The surface this binder covers is mostly helical, with hydrophobic and aromatic side chains interspersed with charged ones. It belongs to a sigma-70 region 4 domain-containing protein from Eubacterium. Every structure and outcome here is computed, with no binding measurement behind it.

The target sequence is: MAEKGSLLAEIEIEKRMLEALEHKRDRIISKLGPGASQSTSYIDADNIHGSSTRAFEAYLPEMVENERKIGDCKAAIETYEKLLGTIQYQINLVDSKKNKIIYLKYYVGLKNAEIAQKLGTSVQYVKNVLAENKGPK

The starting binder, a 93-residue miniprotein, is: SEFEEFLEELKEDFKEAVDDFRRRGPRPFRRFDEEDEEFFEKGGNRRDDIKQLADLVLKDLKGFFKVFADNLSPDDKEQLQDVMDELKEEAEE

Predicted starting complex, target first:
């Protein structure tokens, strides 16, 4: 939907990656629940055969690395959103609704409904403008 | 002017982003494998990350210029081009 190489397209990629990392966090945490208790009797002998402490130590490196990846994704998203927000604010000041629709669609990559909501107009008006203007000049 | 304030804010936001990327170091991953839901760790290069940031911002600014040229004074157009050149130069650092 968003044009490749735009800020919004990159934000969408980062958000998908963040979602995957958060799901992985949930999977790692689930290994510390009842299943972790059952599995600790098979964990490396480097630790005393205790159930909850050994399971935690076995998964700690993976947990730490996953949290680092999550933090990096969130930081990138915040950075990209700040830059995009500054540009979008300037667009809102321009006195040309048609040109705003074209830019928000083809360079920012918003969905038609999002454009309509942002500009206070109908989705049908947005569709009509886009039908008359198939892409950037 | 309002446009000058926009360009100054954008430059400040970009410089802050570059500083933040430098502070954080190379990203620990660049690819998501949807079949395995795994991220492959890849050696990152901070210069490549900053160049990507610049390319993203420049892409959006070029789109802004193309769509809104009739709404910009000659001075505004010159300032926008100067900012775009400045971002490109900073990315080469």
């Amino acid at each position: 939907m968003a044009e490749k190489g735009s800020l919004l397209a990159e934000i969408e990629i980062e958000k998908r990656m963040l979602e995957a990392l958060e799901h992985k966090r949930d999977r790692i945490i689930s290994k510390l629940g009842p299943g972790a208790s059952q599995s600790t009797s098979y964990i490396d002998a480097d630790n005393i055969h205790g159930s909850s402490t050994r399971a935690f130590e076995a998964y700690l490196p993976e947990m730490v690395e996953n949290e680092r990846k999550i933090g990096d994704c969130k930081a990138a998203i915040e950075t990209y959103e700040k830059l995009l927000g500054t540009i979008q604010y300037q667009i809102n000041l321009v006195d040309s609704k048609k040109n705003k629709i074209i830019y928000l669609k083809y360079y920012v990559g918003l969905k038609n409904a999002e454009i309509a909501q942002k500009l206070g107009t109908s989705v049908q008006y947005v569709k009509n403008v886009l039908a008359e203007n198939k892409g950037p000049k | 002017s309002e446009f000058e304030e926009f360009l100054e804010e954008l430059k400040e936001d970009f410089k802050e982003a570059v500083d933040d990327f430098r502070r954080r170091g190379p990203r620990p991953f660049r690819r998501f494998d949807e079949e395995d839901e795994e991220f492959f760790e890849k050696g990152g290069n901070r210069r490549d990350d900053i160049k990507q940031l610049a390319d993203l911002v420049l892409k959006d600014l070029k789109g802004f210029f193309k769509v809104f040229a009739d709404n910009l004074s000659p001075d505004d157009k010159e300032q926008l081009q100067d900012v775009m050149d400045e971002l490109k130069e900073e990315a080469e650092e």

The binder lays two helices and the loop between them against the target. Each step mutates the binder and is compared with the best design so far.

We begin with Lys59Glu, which is predicted to be harmless. On the binder's second helix, Lys59 touches the target's Glu3 and Gly5 and forms a salt bridge with Glu3. Glutamate gives this up and only grazes Ser6, while the binder's Asp60 gains hydrogen bonds to the target backbone at Ser6 and Leu7. The salt bridge seems dispensable, or perhaps compensated. We keep the starting design.

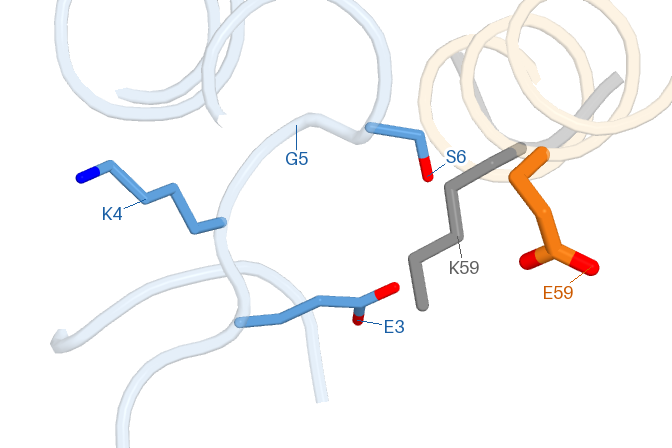
Lys59Glu beside the target's Glu3, Lys4, Gly5 and Ser6, with the old side chain gray, the new one orange and target residues blue. Each close-up shows one of several predicted models, with close polar atoms joined by dashes; only those that persist from model to model count as bonds in the text.

With Phe32Tyr + Asp36Gly, both in the loop, the ranking is essentially unchanged. The ring at position 32 moves from the target's Ala20 to Leu21, and position 36 has no lasting target contact in either form. One hydrophobic contact replaces another, and the pair is set aside.

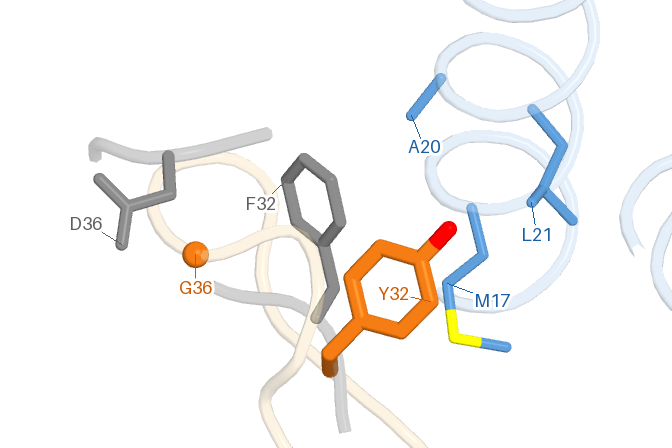
Phe32Tyr + Asp36Gly, with the target's Met17, Ala20 and Leu21.

Arg24Trp is predicted to destabilize the complex severely. Both side chains, on the first helix, rest against the target's Ala75, so the contacts do not explain the drop. Possibly a flexible, positive side chain suits the neighborhood of the target's Asp72 better than a rigid ring. Arginine stays.

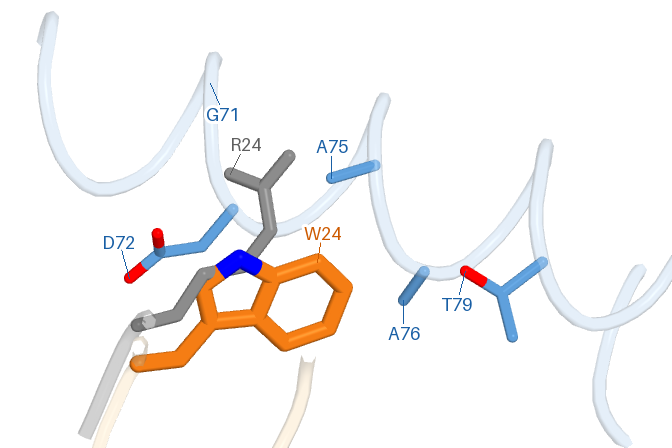
Arg24Trp near the target's Gly71, Asp72, Ala75, Ala76 and Thr79.

With Asn71Asp, the modelled interaction gets stronger. This second-helix position keeps its contact with the target's Val94 and adds a hydrogen bond to Asn99. A carboxylate is a good acceptor of hydrogen bonds, which may explain the gain, although contacts shift elsewhere too, with the binder's Phe3 reaching the target's Gln90. This becomes the best design so far.

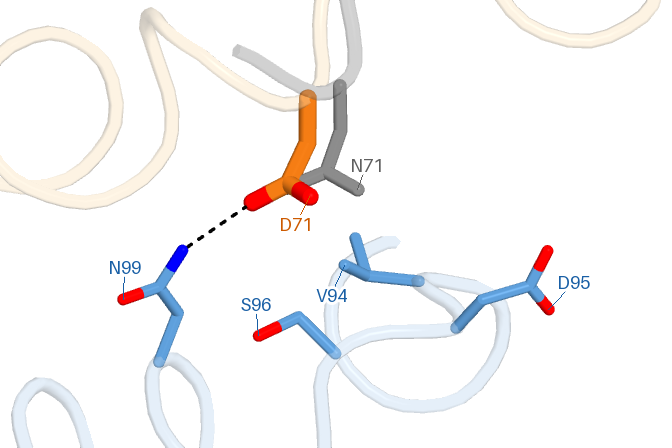
Asn71Asp with the target's Val94, Asp95, Ser96 and Asn99.

Phe3Gln + Ala17Lys, both on the first helix, ranks far lower. Before the change, Phe3 lies against the target's Gln90 and Ala17 just brushes Thr79. Afterward, the binder cannot be placed reliably. Losing the ring or crowding a long, charged lysine into the interface could be responsible, but we cannot separate the two. Neither is kept.

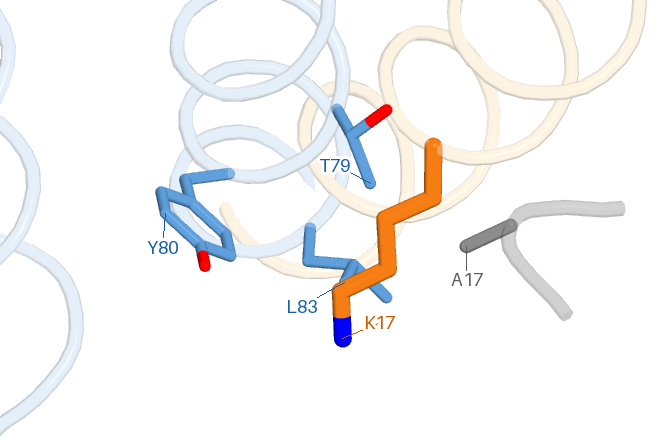
Ala17Lys, overlaid on the earlier design's pose, with the target's Thr79, Tyr80 and Leu83.

Val67Ile leaves the modelled interaction about the same. Like valine, isoleucine on the second helix touches the target's Asn99, Ile102, Tyr103 and Tyr107, and a backbone hydrogen bond to Asn99 appears. The site seems to accommodate the extra carbon without rewarding it, so valine remains.

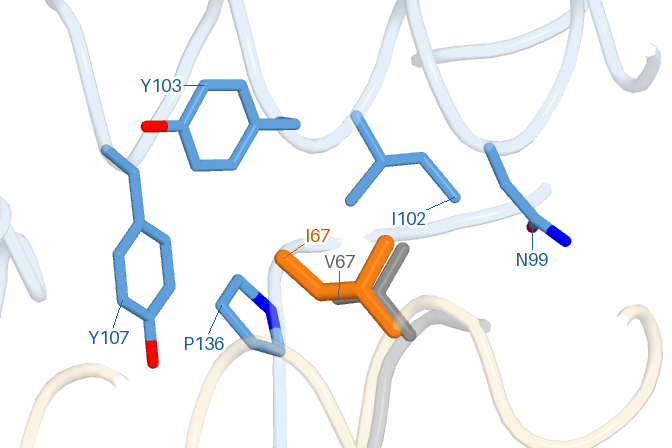
Val67Ile among the target's Asn99, Ile102, Tyr103, Tyr107 and Pro136.

Leu56Gln is predicted to be very harmful. Leucine on the second helix sits among the target's Ser6, Leu7, Glu10 and Tyr80. Glutamine loses Tyr80, and the binder's neighboring Val57 loses the target's Leu83. A polar amide is probably a poor substitute for leucine against these nonpolar surfaces, and we retain Leu56.

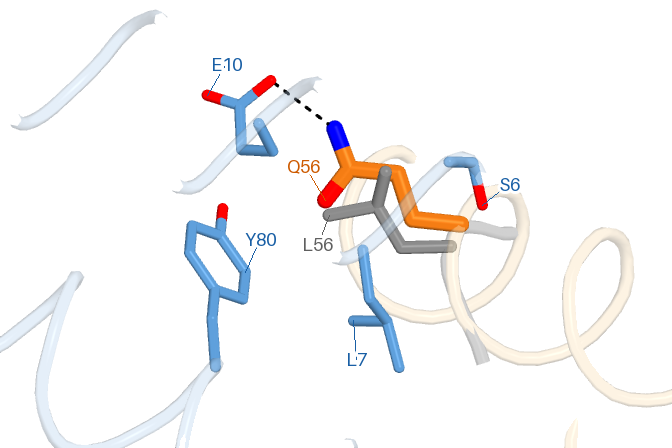
Leu56Gln with the target's Ser6, Leu7, Glu10 and Tyr80.

Phe32Tyr, now on its own, ranks about level. In the best design so far, this loop phenylalanine touches the target's Arg16 and Met17, whereas tyrosine touches Met17 and Ala20. Either ring appears able to settle along this helix, and the hydroxyl brings no evident benefit. Phenylalanine stays.

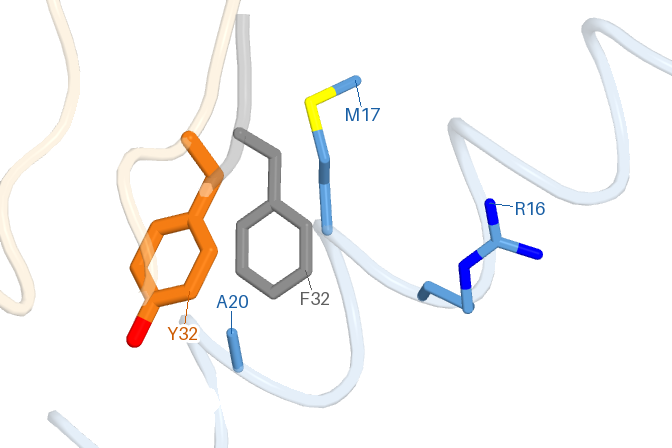
Phe32Tyr beside the target's Arg16, Met17 and Ala20.

With Leu10Val + Glu38Tyr, the modelled interaction gets weaker. Leu10 on the first helix nestles against the target's Thr86 and Ile87, while the shorter valine scarcely reaches them or Leu83. Loop position 38 has no stable target contact before or after. Looser packing is a plausible cause, though the pair does not isolate it, and both mutations are dropped.

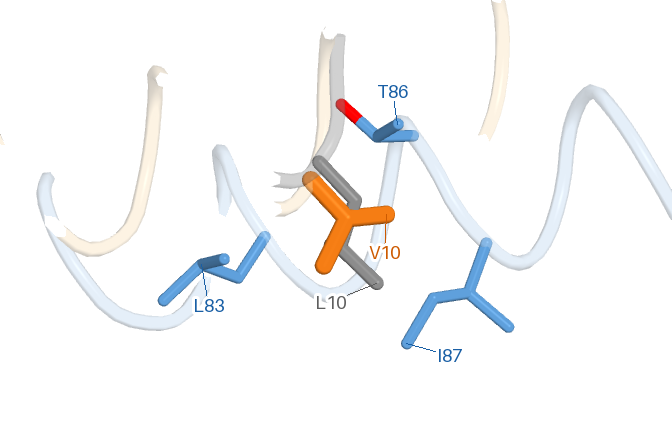
Leu10Val facing the target's Leu83, Thr86 and Ile87.

Phe64Ile is predicted to destabilize the complex. The ring on the second helix lies against the target's Gln90 and Ile91. Isoleucine holds Ile91 and meets Tyr103 but loses Gln90, and farther away the binder's Arg27 and Pro28 let go of the target's Asp72. A smaller, branched side chain may fill this site less well, so the ring stays.

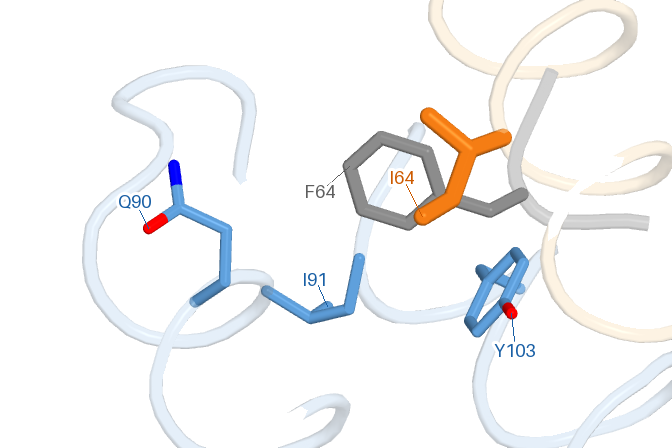
Phe64Ile with the target's Gln90, Ile91 and Tyr103.

Glu35Asp is predicted to make little difference. Neither side chain at this loop position holds a contact with the target, and the mutation preserves the charge. It is not carried forward.

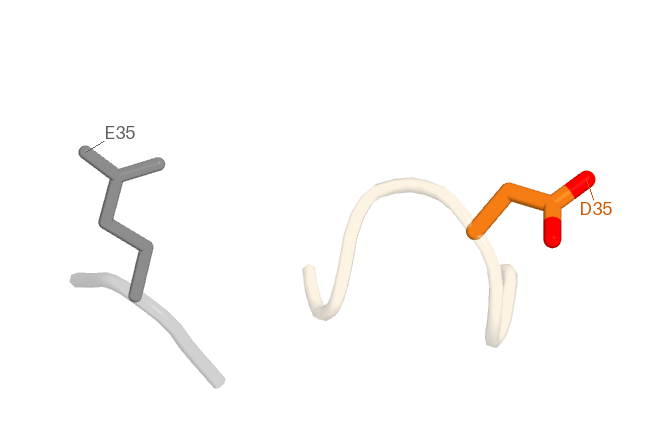
Glu35Asp, with the old binder overlaid on the new pose and no target residue close enough to draw.

Phe64Leu ranks lower. Leucine touches the target's Tyr103 but loses both Gln90 and Ile91. Together with the isoleucine result, this suggests that hydrophobicity alone is insufficient and that the reach or flat face of the ring matters. We keep Phe64.

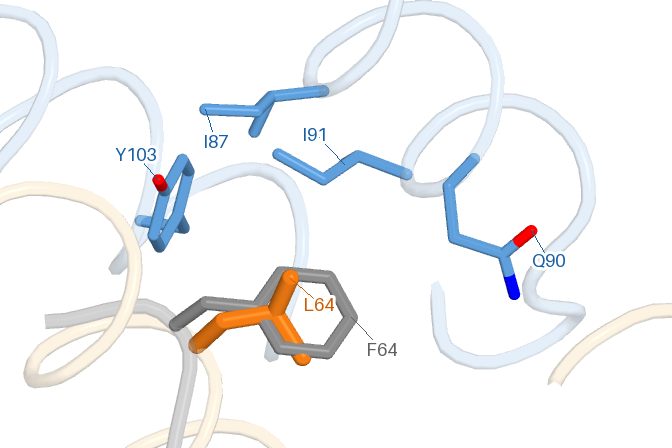
Phe64Leu with the target's Ile87, Gln90, Ile91 and Tyr103.

With Leu61Glu, the modelled interaction gets much weaker. Leucine on the second helix leans on the target's Ile87, and with glutamate no dependable arrangement of the complex emerges. Burying a charge against a hydrocarbon side chain is costly, which is the likely reason. Leucine remains.

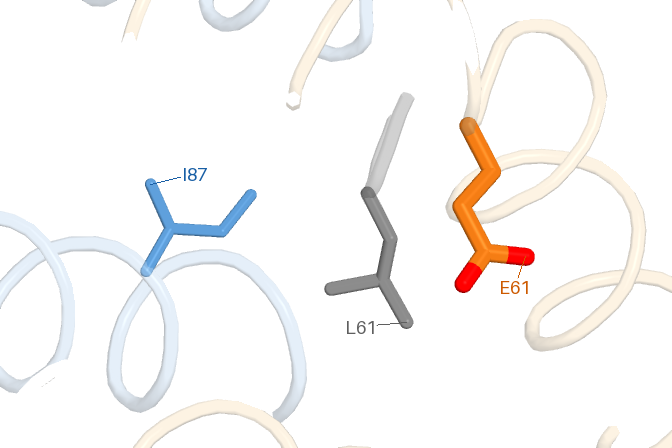
Leu61Glu next to the target's Ile87.

Gln52Met is predicted to stabilize the complex. On the second helix, glutamine's hydrogen bond to the target's Glu10 gives way to methionine packing against that same residue. The binder's Lys59 also regains its salt bridge with the target's Glu3, while Asp60 loses a hydrogen bond to Ser6. Nonpolar contact with glutamate's carbon chain may be worth more here than a hydrogen bond that competes with water. Met52 joins Asp71 in the best design so far.

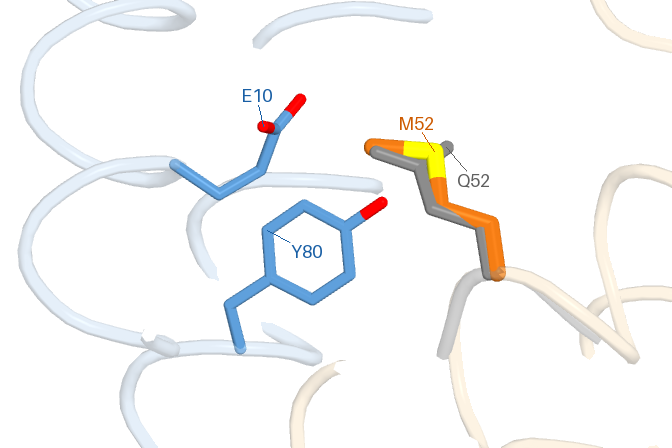
Gln52Met with the target's Glu10 and Tyr80.

Glu9Tyr is predicted to be harmful. Glutamate on the first helix rests on the target's Thr86, which tyrosine hardly touches. The ring seems to fit less well, and it removes a negative charge near the target's Lys82. We leave Glu9 in place.

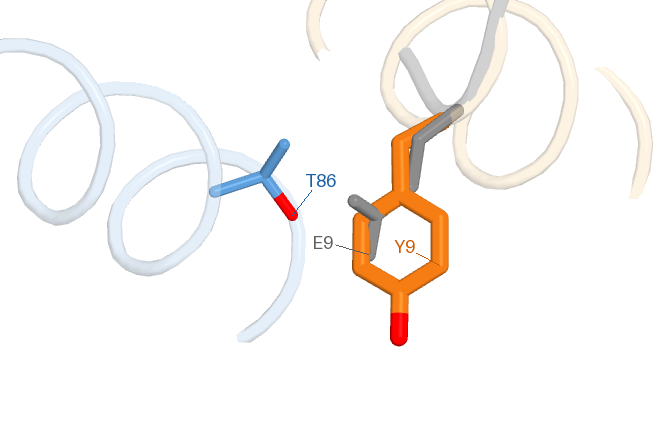
Glu9Tyr beside the target's Thr86.

Glu16Arg + Gly63Tyr ranks higher. On the first helix, Arg16 forfeits glutamate's salt bridge with the target's Lys82 and finds no steady partner, but the binder's Glu9 now pairs with that lysine. On the second helix, Gly63 only skims the target's Tyr107. Tyrosine there packs against Glu3, Tyr103, Tyr106, Tyr107 and Pro136, and hydrogen-bonds to the backbone of Tyr106 and Tyr107. Filling this aromatic corner is a plausible source of the gain, but neither mutation is tested alone. Both are kept.

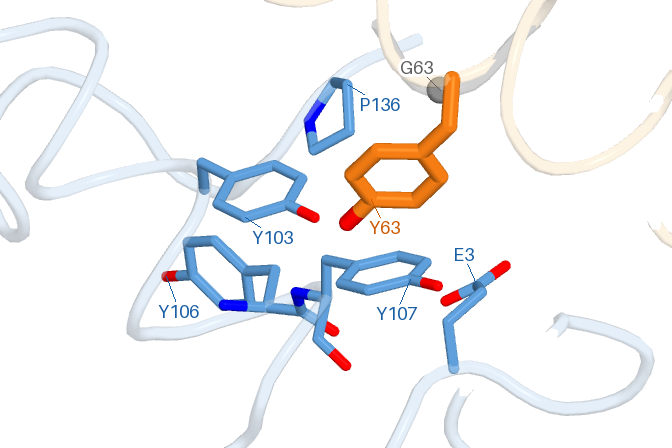
Gly63Tyr among the target's Glu3, Tyr103, Tyr106, Tyr107 and Pro136.

The best design overall carries Glu16Arg + Gln52Met + Gly63Tyr + Asn71Asp. It ranks far above the start, and its interface is predicted with confidence.

Its sequence is: SEFEEFLEELKEDFKRAVDDFRRRGPRPFRRFDEEDEEFFEKGGNRRDDIKMLADLVLKDLKYFFKVFADDLSPDDKEQLQDVMDELKEEAEE

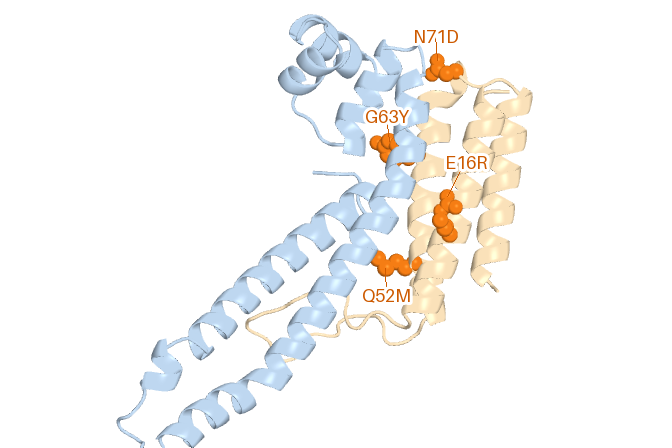
The whole final complex, with the target pale blue, the binder pale orange and the side chains that differ from the start as orange spheres.

So what does this target want? The predictions favor a hydrophobic core on the binder's second helix: Leu56 against the target's Leu7 and Tyr80, Leu61 against Ile87, and an aromatic Phe64 against Gln90 and Ile91. Around it, they favor methionine at position 52 beside the target's Glu10 and aspartate at 71 to bond with Asn99. With less certainty, because they are changed only in pairs, they favor tyrosine at 63 and a full-length leucine at 10. The binder's Phe6, Phe21, Phe29 and Phe68, and the salt bridges from Asp13 and Arg27, also carry the modelled interface, though no step tests them.

The predictions tolerate the substitutions tried at binder positions 32, 35, 36, 59 and 67. They advise against polar or charged side chains at 56 and 61, smaller aliphatic ones at 64, the Phe3Gln + Ala17Lys pair, and bulky rings in place of Glu9 or Arg24.